Tuning a nanobody against a Rhizomicrobium anti-anti-sigma regulatory factor

The target, a Rhizomicrobium anti-anti-sigma regulatory factor or possibly one domain of it, has the sequence: MDEQVTLPPVADLTEAGPLKDRFLQAISSGTSLTVDASAVQRVSSPCLQVLVAGKQSFAKAGGASLTITDPSEAFRETASVLGLLDALELGK

The starting binder is a nanobody: QVQLQESGGGLVQAGGSLRLSCAASGSISGIDIMGWYRQAPGKQRELVAHSLSNGITFYADSVKGRFTISRDNAKNTVYLQMNSLKPEDTAVYYCNALILDPNFSLDVYWGQGTQVTVSS

This is the structural model for those sequences.
């Protein structure tokens, strides 16, 4: 079964520790991880960079992927302003 | 920079046991995941087991109950105890090490492999 983590309404670098733990467990078990961004009201640039690096690391590990789902308008707008939509596979 | 050295492979009869070892060396402060993969002739490399530094382990379904991964963090060494071996376990076994650095970039290291041959 795929694993899921939900970002809080304010998503900043306080998420890095929990995300690292979830990334390592998913990579180790070969399980894809879905990041639900629907509740996000504010997201920091460092948190977005963690997600970008995570997608690259899952791809490098092979066998599993990291996917952002249901991005809120605030999440998408911040990613767009920072030029990260394509890296997060949210481009349109 | 991490170098991995496997040992303990060999020829064994079906039903027998082997213990593989893999020692990591180099200038690193910690390894997040150490594990074992195997590749039989004509097949893709497949996961056998992973050991996380926090003690969590994962096993492929084909080896559950027969193989046990363990880790000595002081020696940066991972072990694979292989019991009740079957001819289909015949493969080159590769140790690996994964480090997720503070920037969430994954570094992946592989050993050279050790042959395990299980005769019927």
């Amino acid at each position: 079964m795929d694993e899921q983590v939900t970002l809080p309404p304010v998503a900043d670098l306080t998420e890095a520790g929990p995300l690292k733990d979830r990334f390592l467990q998913a990579i180790s078990s070969g399980t894809s991880l879905t990041v639900d961004a629907s509740a996000v009201q504010r997201v920091s640039s460092p948190c977005l960079q963690v997600l970008v690096a995570g997608k690259q690391s899952f791809a490098k590990a092979g066998g599993a992927s990291l996917t952002i789902t249901d991005p809120s308008e605030a999440f998408r707008e911040t990613a767009s302003v920072l030029g990260l939509l394509d890296a997060l596979e949210l481009g349109k | 920079q991490v170098q991995l050295q496997e040992s303990g492979g060999g020829l064994v009869q079906a039903g027998g046991s082997l213990r593989l070892s893999c020692a990591a060396s180099g200038s690193i402060s910690g390894i997040d995941i150490m594990g074992w993969y195997r590749q039989a002739p004509g097949k893709q490399r497949e996961l056998v087991a992973h050991s996380l530094s926090n003690g969590i382990t994962f096993y492929a379904d084909s080896v559950k109950g027969r193989f046990t991964i363990s880790r000595d963090n002081a020696k940066n060494t991972v072990y694979l105890q292989m019991n009740s071996l079957k001819p289909e376990d015949t493969a080159v076994y590769y140790c690996n090490a994964l480090i997720l650095d503070p920037n969430f970039s994954l570094d992946v290291y592989w050993g050279q492999g050790t042959q395990v041959t299980v005769s019927s």

The site is helical, spanning target residues from A16 to S29 and from V50 to A61. The binder's CDR1 and CDR2 loops meet the first stretch, while CDR3 reaches both. Numbering runs sequentially along each chain, without an antibody scheme. All structures and binding outcomes here are computed, not measured. Each mutant is built on the best design so far, called the working design, and compared with it.

We begin with D to E at position 32 and F to I at position 58, for which the predicted binding verdict is strongly unfavorable. Originally, binder D32 forms a salt bridge with target K20, and binder F58 rests on target S28 and S29. The mutant has no reliable pose, so we cannot tell whether the longer acid or the lost ring is responsible.

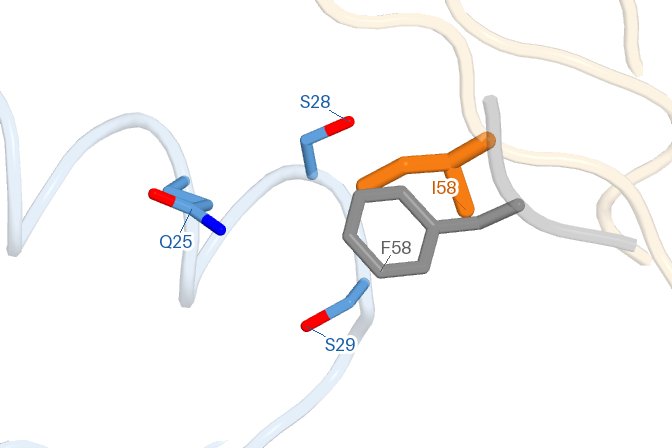
F to I at position 58 is shown near target Q25, S28 and S29, with the old side chain gray, the new one orange and target residues blue. Only one of the repeated predictions is pictured each time, with dashes for its possible hydrogen bonds; the text counts only contacts that most of the models share.

With I to N at position 56, L to M at position 100 and N to S at position 103, the binder is predicted to outbind the working design. Binder N56 hydrogen-bonds to target Q25, where isoleucine only packed, and M100 keeps leucine's contacts with target K20, F23 and L24. Binder S103 stays peripheral. A few contacts elsewhere disappear, including binder F58's with target S28. Pairing two amides plausibly helps, but no mutation is tested alone. All three carry forward.

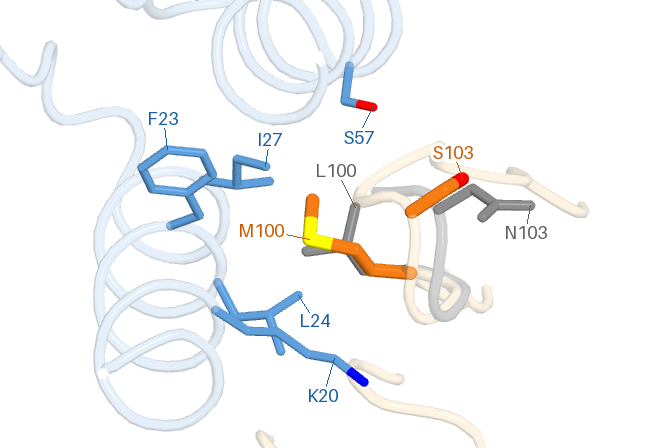
L to M at position 100 and N to S at position 103 appear with target K20, F23, L24, I27 and S57.

Changing F to Y at position 104 and D to Y at position 107 is expected to lower affinity sharply. Binder F104 nestles among target L19, K20, F23 and V50. Tyrosine gains a hydrogen bond to the backbone of target A16 but loses L19 and F23, suggesting that its hydroxyl displaces the ring. Binder position 107 only grazes target K60, before and after.

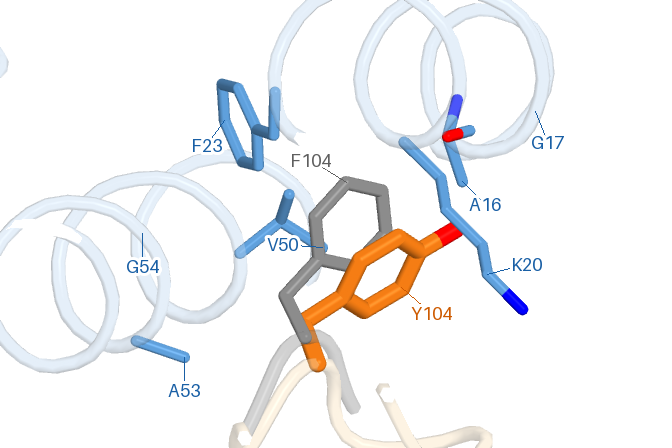
F to Y at position 104 appears with target A16, K20, F23 and V50.

For F to H at position 58, L to E at position 98 and S to R at position 105, the computed verdict is strongly unfavorable. Binder F58 lies against target S29, while L98 and S105 hardly reach the target. The mutant adds two charges and a more polar ring, but without a dependable pose its contacts cannot tell us which matters.

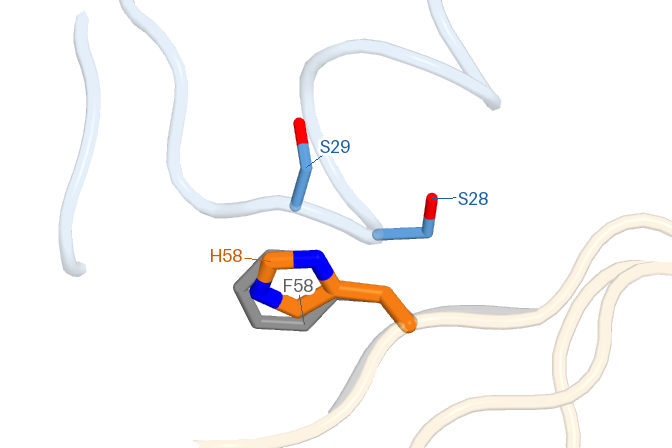
F to H at position 58 is overlaid on the working design's pose, near target S28 and S29.

With L to W at position 106 and D to L at position 107, the binder is predicted to fall far below the working design. Binder L106 sits against target S57 and A61, and its backbone hydrogen-bonds to target S57 and K60. No credible complex emerges. Tryptophan may be too bulky for this close approach, although losing the acid near target K60 could also contribute.

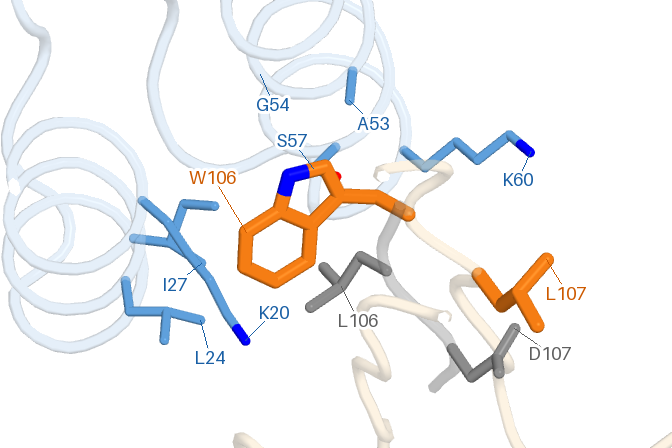
L to W at position 106 and D to L at position 107 appear with target I27, A53, S57 and K60.

Changing L to R at position 98 and S to N at position 105 is expected to raise affinity. Binder R98 brushes target A61 as well as I27, which leucine already grazed. Binder N105, like serine, only skims target A53 and S57. Such light contacts do not explain the gain, but both mutations join the working design.

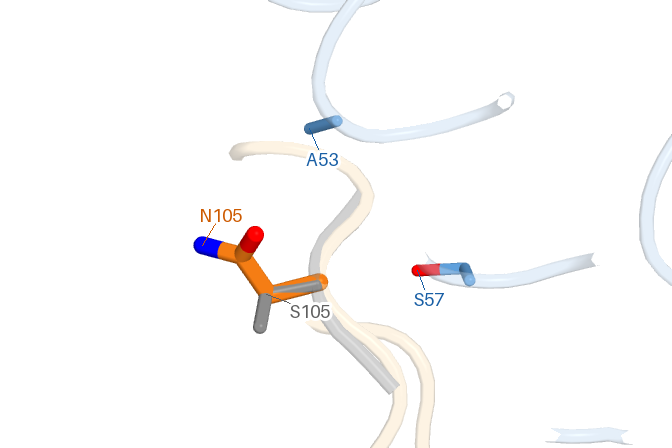
S to N at position 105 appears with target A53 and S57.

For I to L at position 33, H to S at position 50 and L to S at position 52, the predicted verdict is strongly unfavorable. All three original binder residues press on target S28, with H50 hydrogen-bonding to its backbone and the other two also covering target L24. The mutant's placement is uncertain; two small serines may leave this patch underfilled.

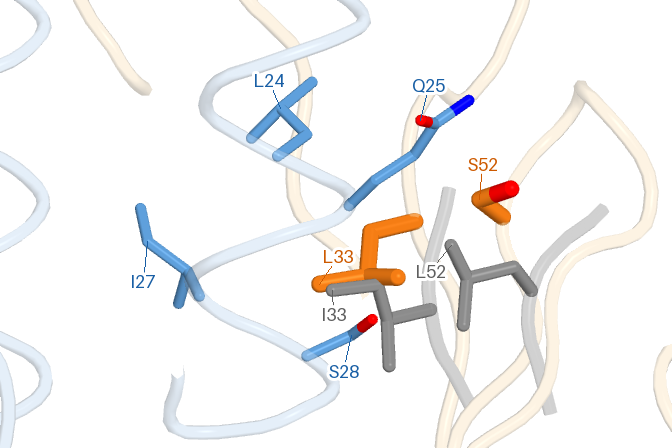
I to L at position 33 and L to S at position 52 appear with target L24, Q25, I27 and S28.

With only H to M at position 50, the binder is predicted to bind far more weakly than the working design, and cannot be placed reliably. Methionine offers bulk but cannot replace histidine's hydrogen bond to the backbone of target S28. We infer that this bond, or the ring's shape, helps seat the binder.

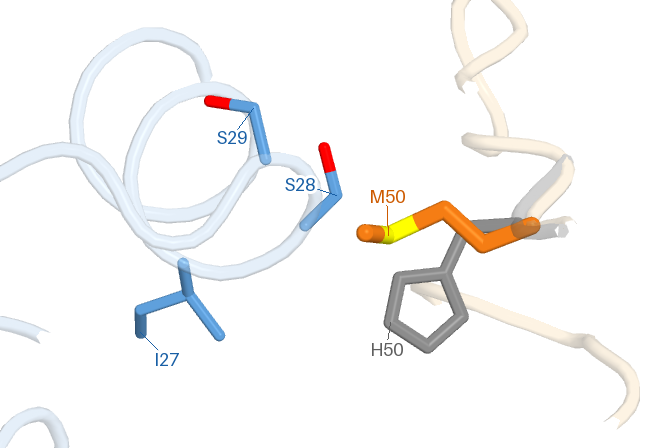
H to M at position 50 is overlaid on the working design's pose, near target I27, S28 and S29.

On its own, F to Y at position 104 is expected to reduce affinity greatly. The tyrosine again hydrogen-bonds to the backbone of target A16 and loses target L19, though this time it keeps F23, and binder L106 gains contact with target I27. The new bond apparently fails to repay the cost of fitting a hydroxyl into a largely nonpolar pocket. This mutation could also account for the earlier tyrosine pair's result.

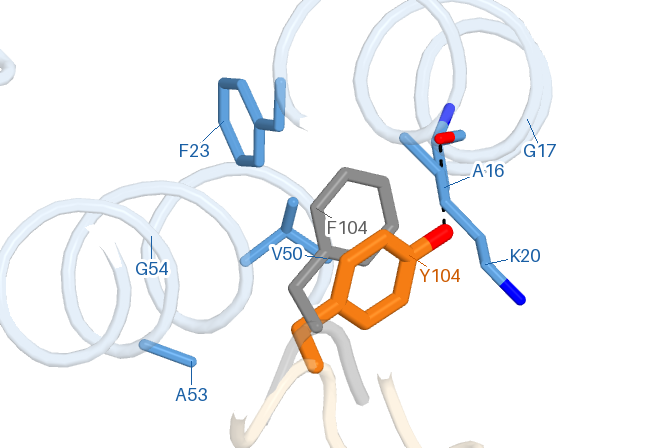
F to Y at position 104 is drawn among target A16, K20, F23 and V50.

Looking at D to P at position 32, I to G at position 33 and F to Y at position 58, the modelled verdict is strongly unfavorable, with no trustworthy pose. Proline cannot form the salt bridge to target K20, and glycine has no side chain to cover target L24 and S28. Both could also reshape CDR1, so we learn little about tyrosine beside target S29.

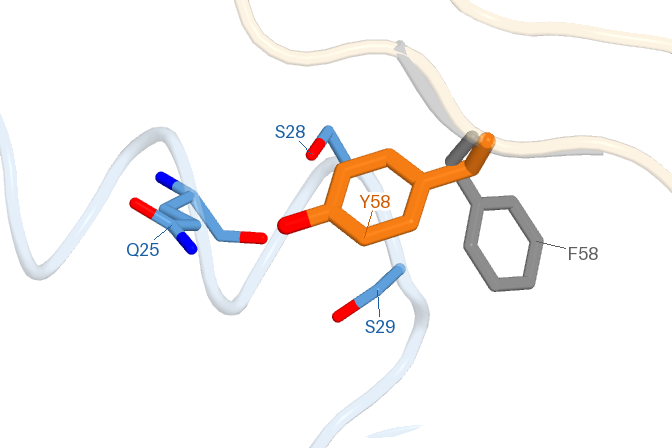
F to Y at position 58 is overlaid on the working design's pose, near target Q25, S28 and S29.

With I to E at position 33 and V to L at position 108, predicted binding drops far below that of the working design. Binder I33 contacts target L24 and S28, whereas V108 merely grazes target K60. Placing a charge against leucine is a plausible cause, but the pose is unresolved and the mutations remain entangled.

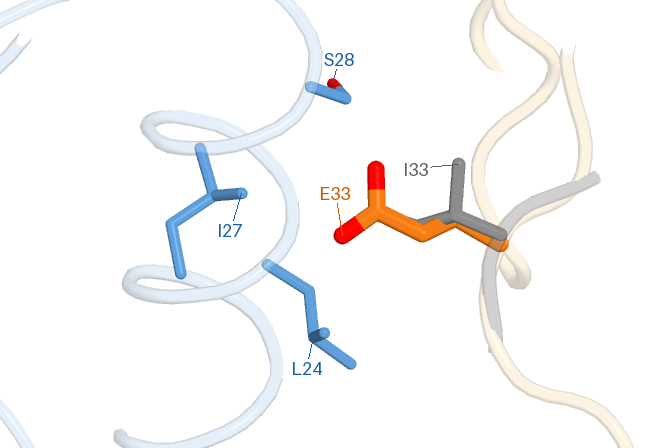
I to E at position 33 is overlaid on the working design's pose, near target L24, I27 and S28.

Changing D to A at position 32 and D to R at position 107 is expected to weaken binding severely. The binder loses its salt-bridge partner for target K20 and gains a positive charge where it approached target K60. Both changes could suit these lysines poorly, though no firm pose is available to check.

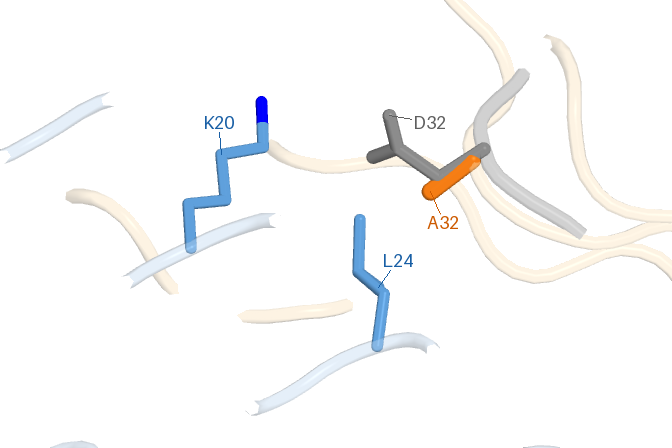
D to A at position 32 is overlaid on the working design's pose, near target K20 and L24.

For D to E at position 32 and F to S at position 104, the computed verdict is strongly unfavorable, and the complex is poorly defined. Glutamate keeps the charge that pairs with target K20 but changes its reach. Serine is far too small to fill the space among target L19, F23 and V50. Either could be responsible.

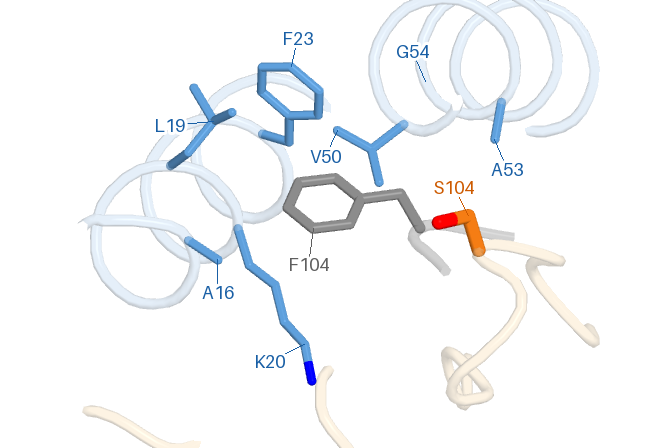
F to S at position 104 appears with target L19, K20, F23 and V50.

With V to I at position 108, the binder is predicted to outbind the working design. Valine scarcely reaches target K60, but isoleucine, one carbon larger, packs against it. Lysine has a hydrocarbon stem beneath its charged tip, which probably gives the added carbon a suitable partner. This mutation is kept.

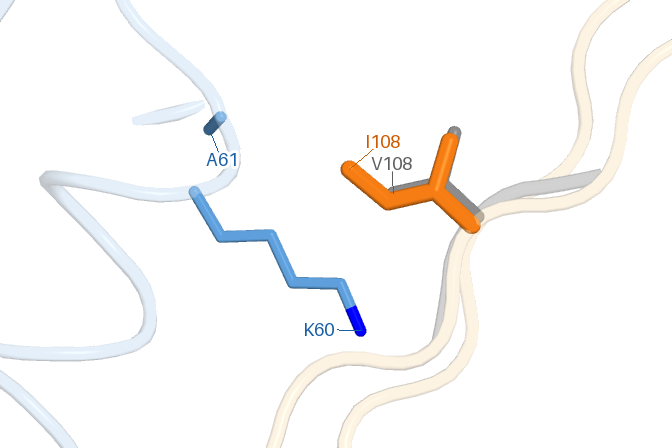
V to I at position 108 appears with target K60 and A61.

Changing D to Y at position 32, I to L at position 33 and H to L at position 50 is expected to cut affinity steeply. The new residues can supply neither the salt bridge to target K20 nor histidine's hydrogen bond to target S28, and no convincing pose results. Replacing binder H50 alone was already costly, so the CDR1 mutations cannot be judged separately.

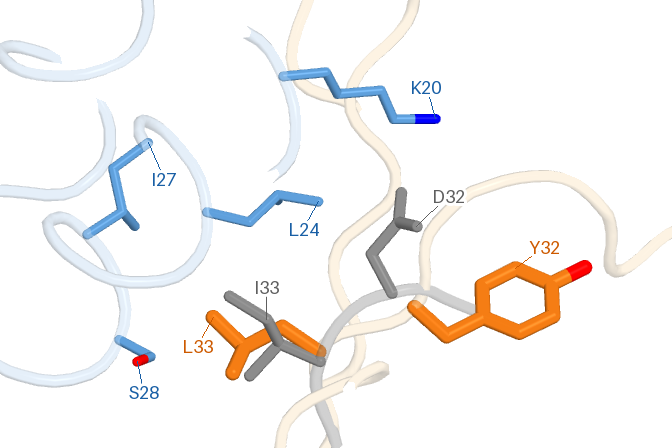
D to Y at position 32 and I to L at position 33 are overlaid on the working design's pose, near target K20, L24, I27 and S28.

For F to Y at position 58, M to T at position 100 and L to V at position 106, the predicted verdict is strongly unfavorable. Binder M100 spans target K20, F23 and L24, while L106 covers target I27, S57 and A61. The shorter replacements may not reach these surfaces, but the pose is uncertain and tyrosine near target S29 may share the cost.

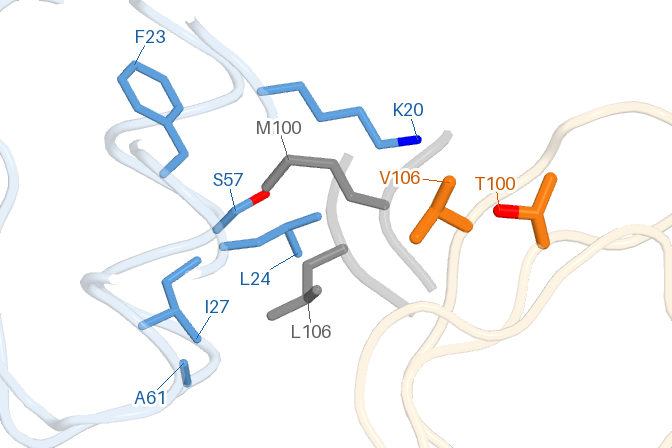
M to T at position 100 and L to V at position 106 are overlaid on the working design's pose, near target K20, F23, L24, I27, S57 and A61.

The best design carries N56, R98, M100, S103, N105 and I108. It has a confidently modelled interface and is predicted to bind far better than the starting nanobody: QVQLQESGGGLVQAGGSLRLSCAASGSISGIDIMGWYRQAPGKQRELVAHSLSNGNTFYADSVKGRFTISRDNAKNTVYLQMNSLKPEDTAVYYCNARIMDPSFNLDIYWGQGTQVTVSS

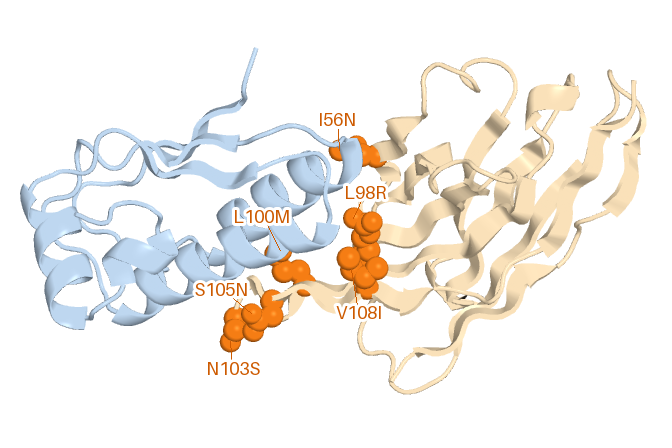
The final complex shows the target in pale blue, the binder in pale orange and side chains that differ from the start as orange spheres.

The predictions favor a binder that covers the target's nonpolar surfaces and anchors itself with a few polar contacts. The clearest evidence comes from single mutations: keep phenylalanine at binder position 104 among target L19, F23 and V50, keep histidine at 50 against target S28, and prefer isoleucine to valine at 108 beside target K60.

Combined mutations give weaker support for binder D32 opposite target K20, an amide at 56 facing target Q25, and hydrophobic side chains at 33, 52, 58, 100 and 106. Peripheral binder positions 98, 103 and 105 accept some polar replacements. The predictions argue against adding a hydroxyl at 104 and, more tentatively, against removing acids near the target's lysines, putting charge against target L24, or substantially resizing the side chains that carry the interface.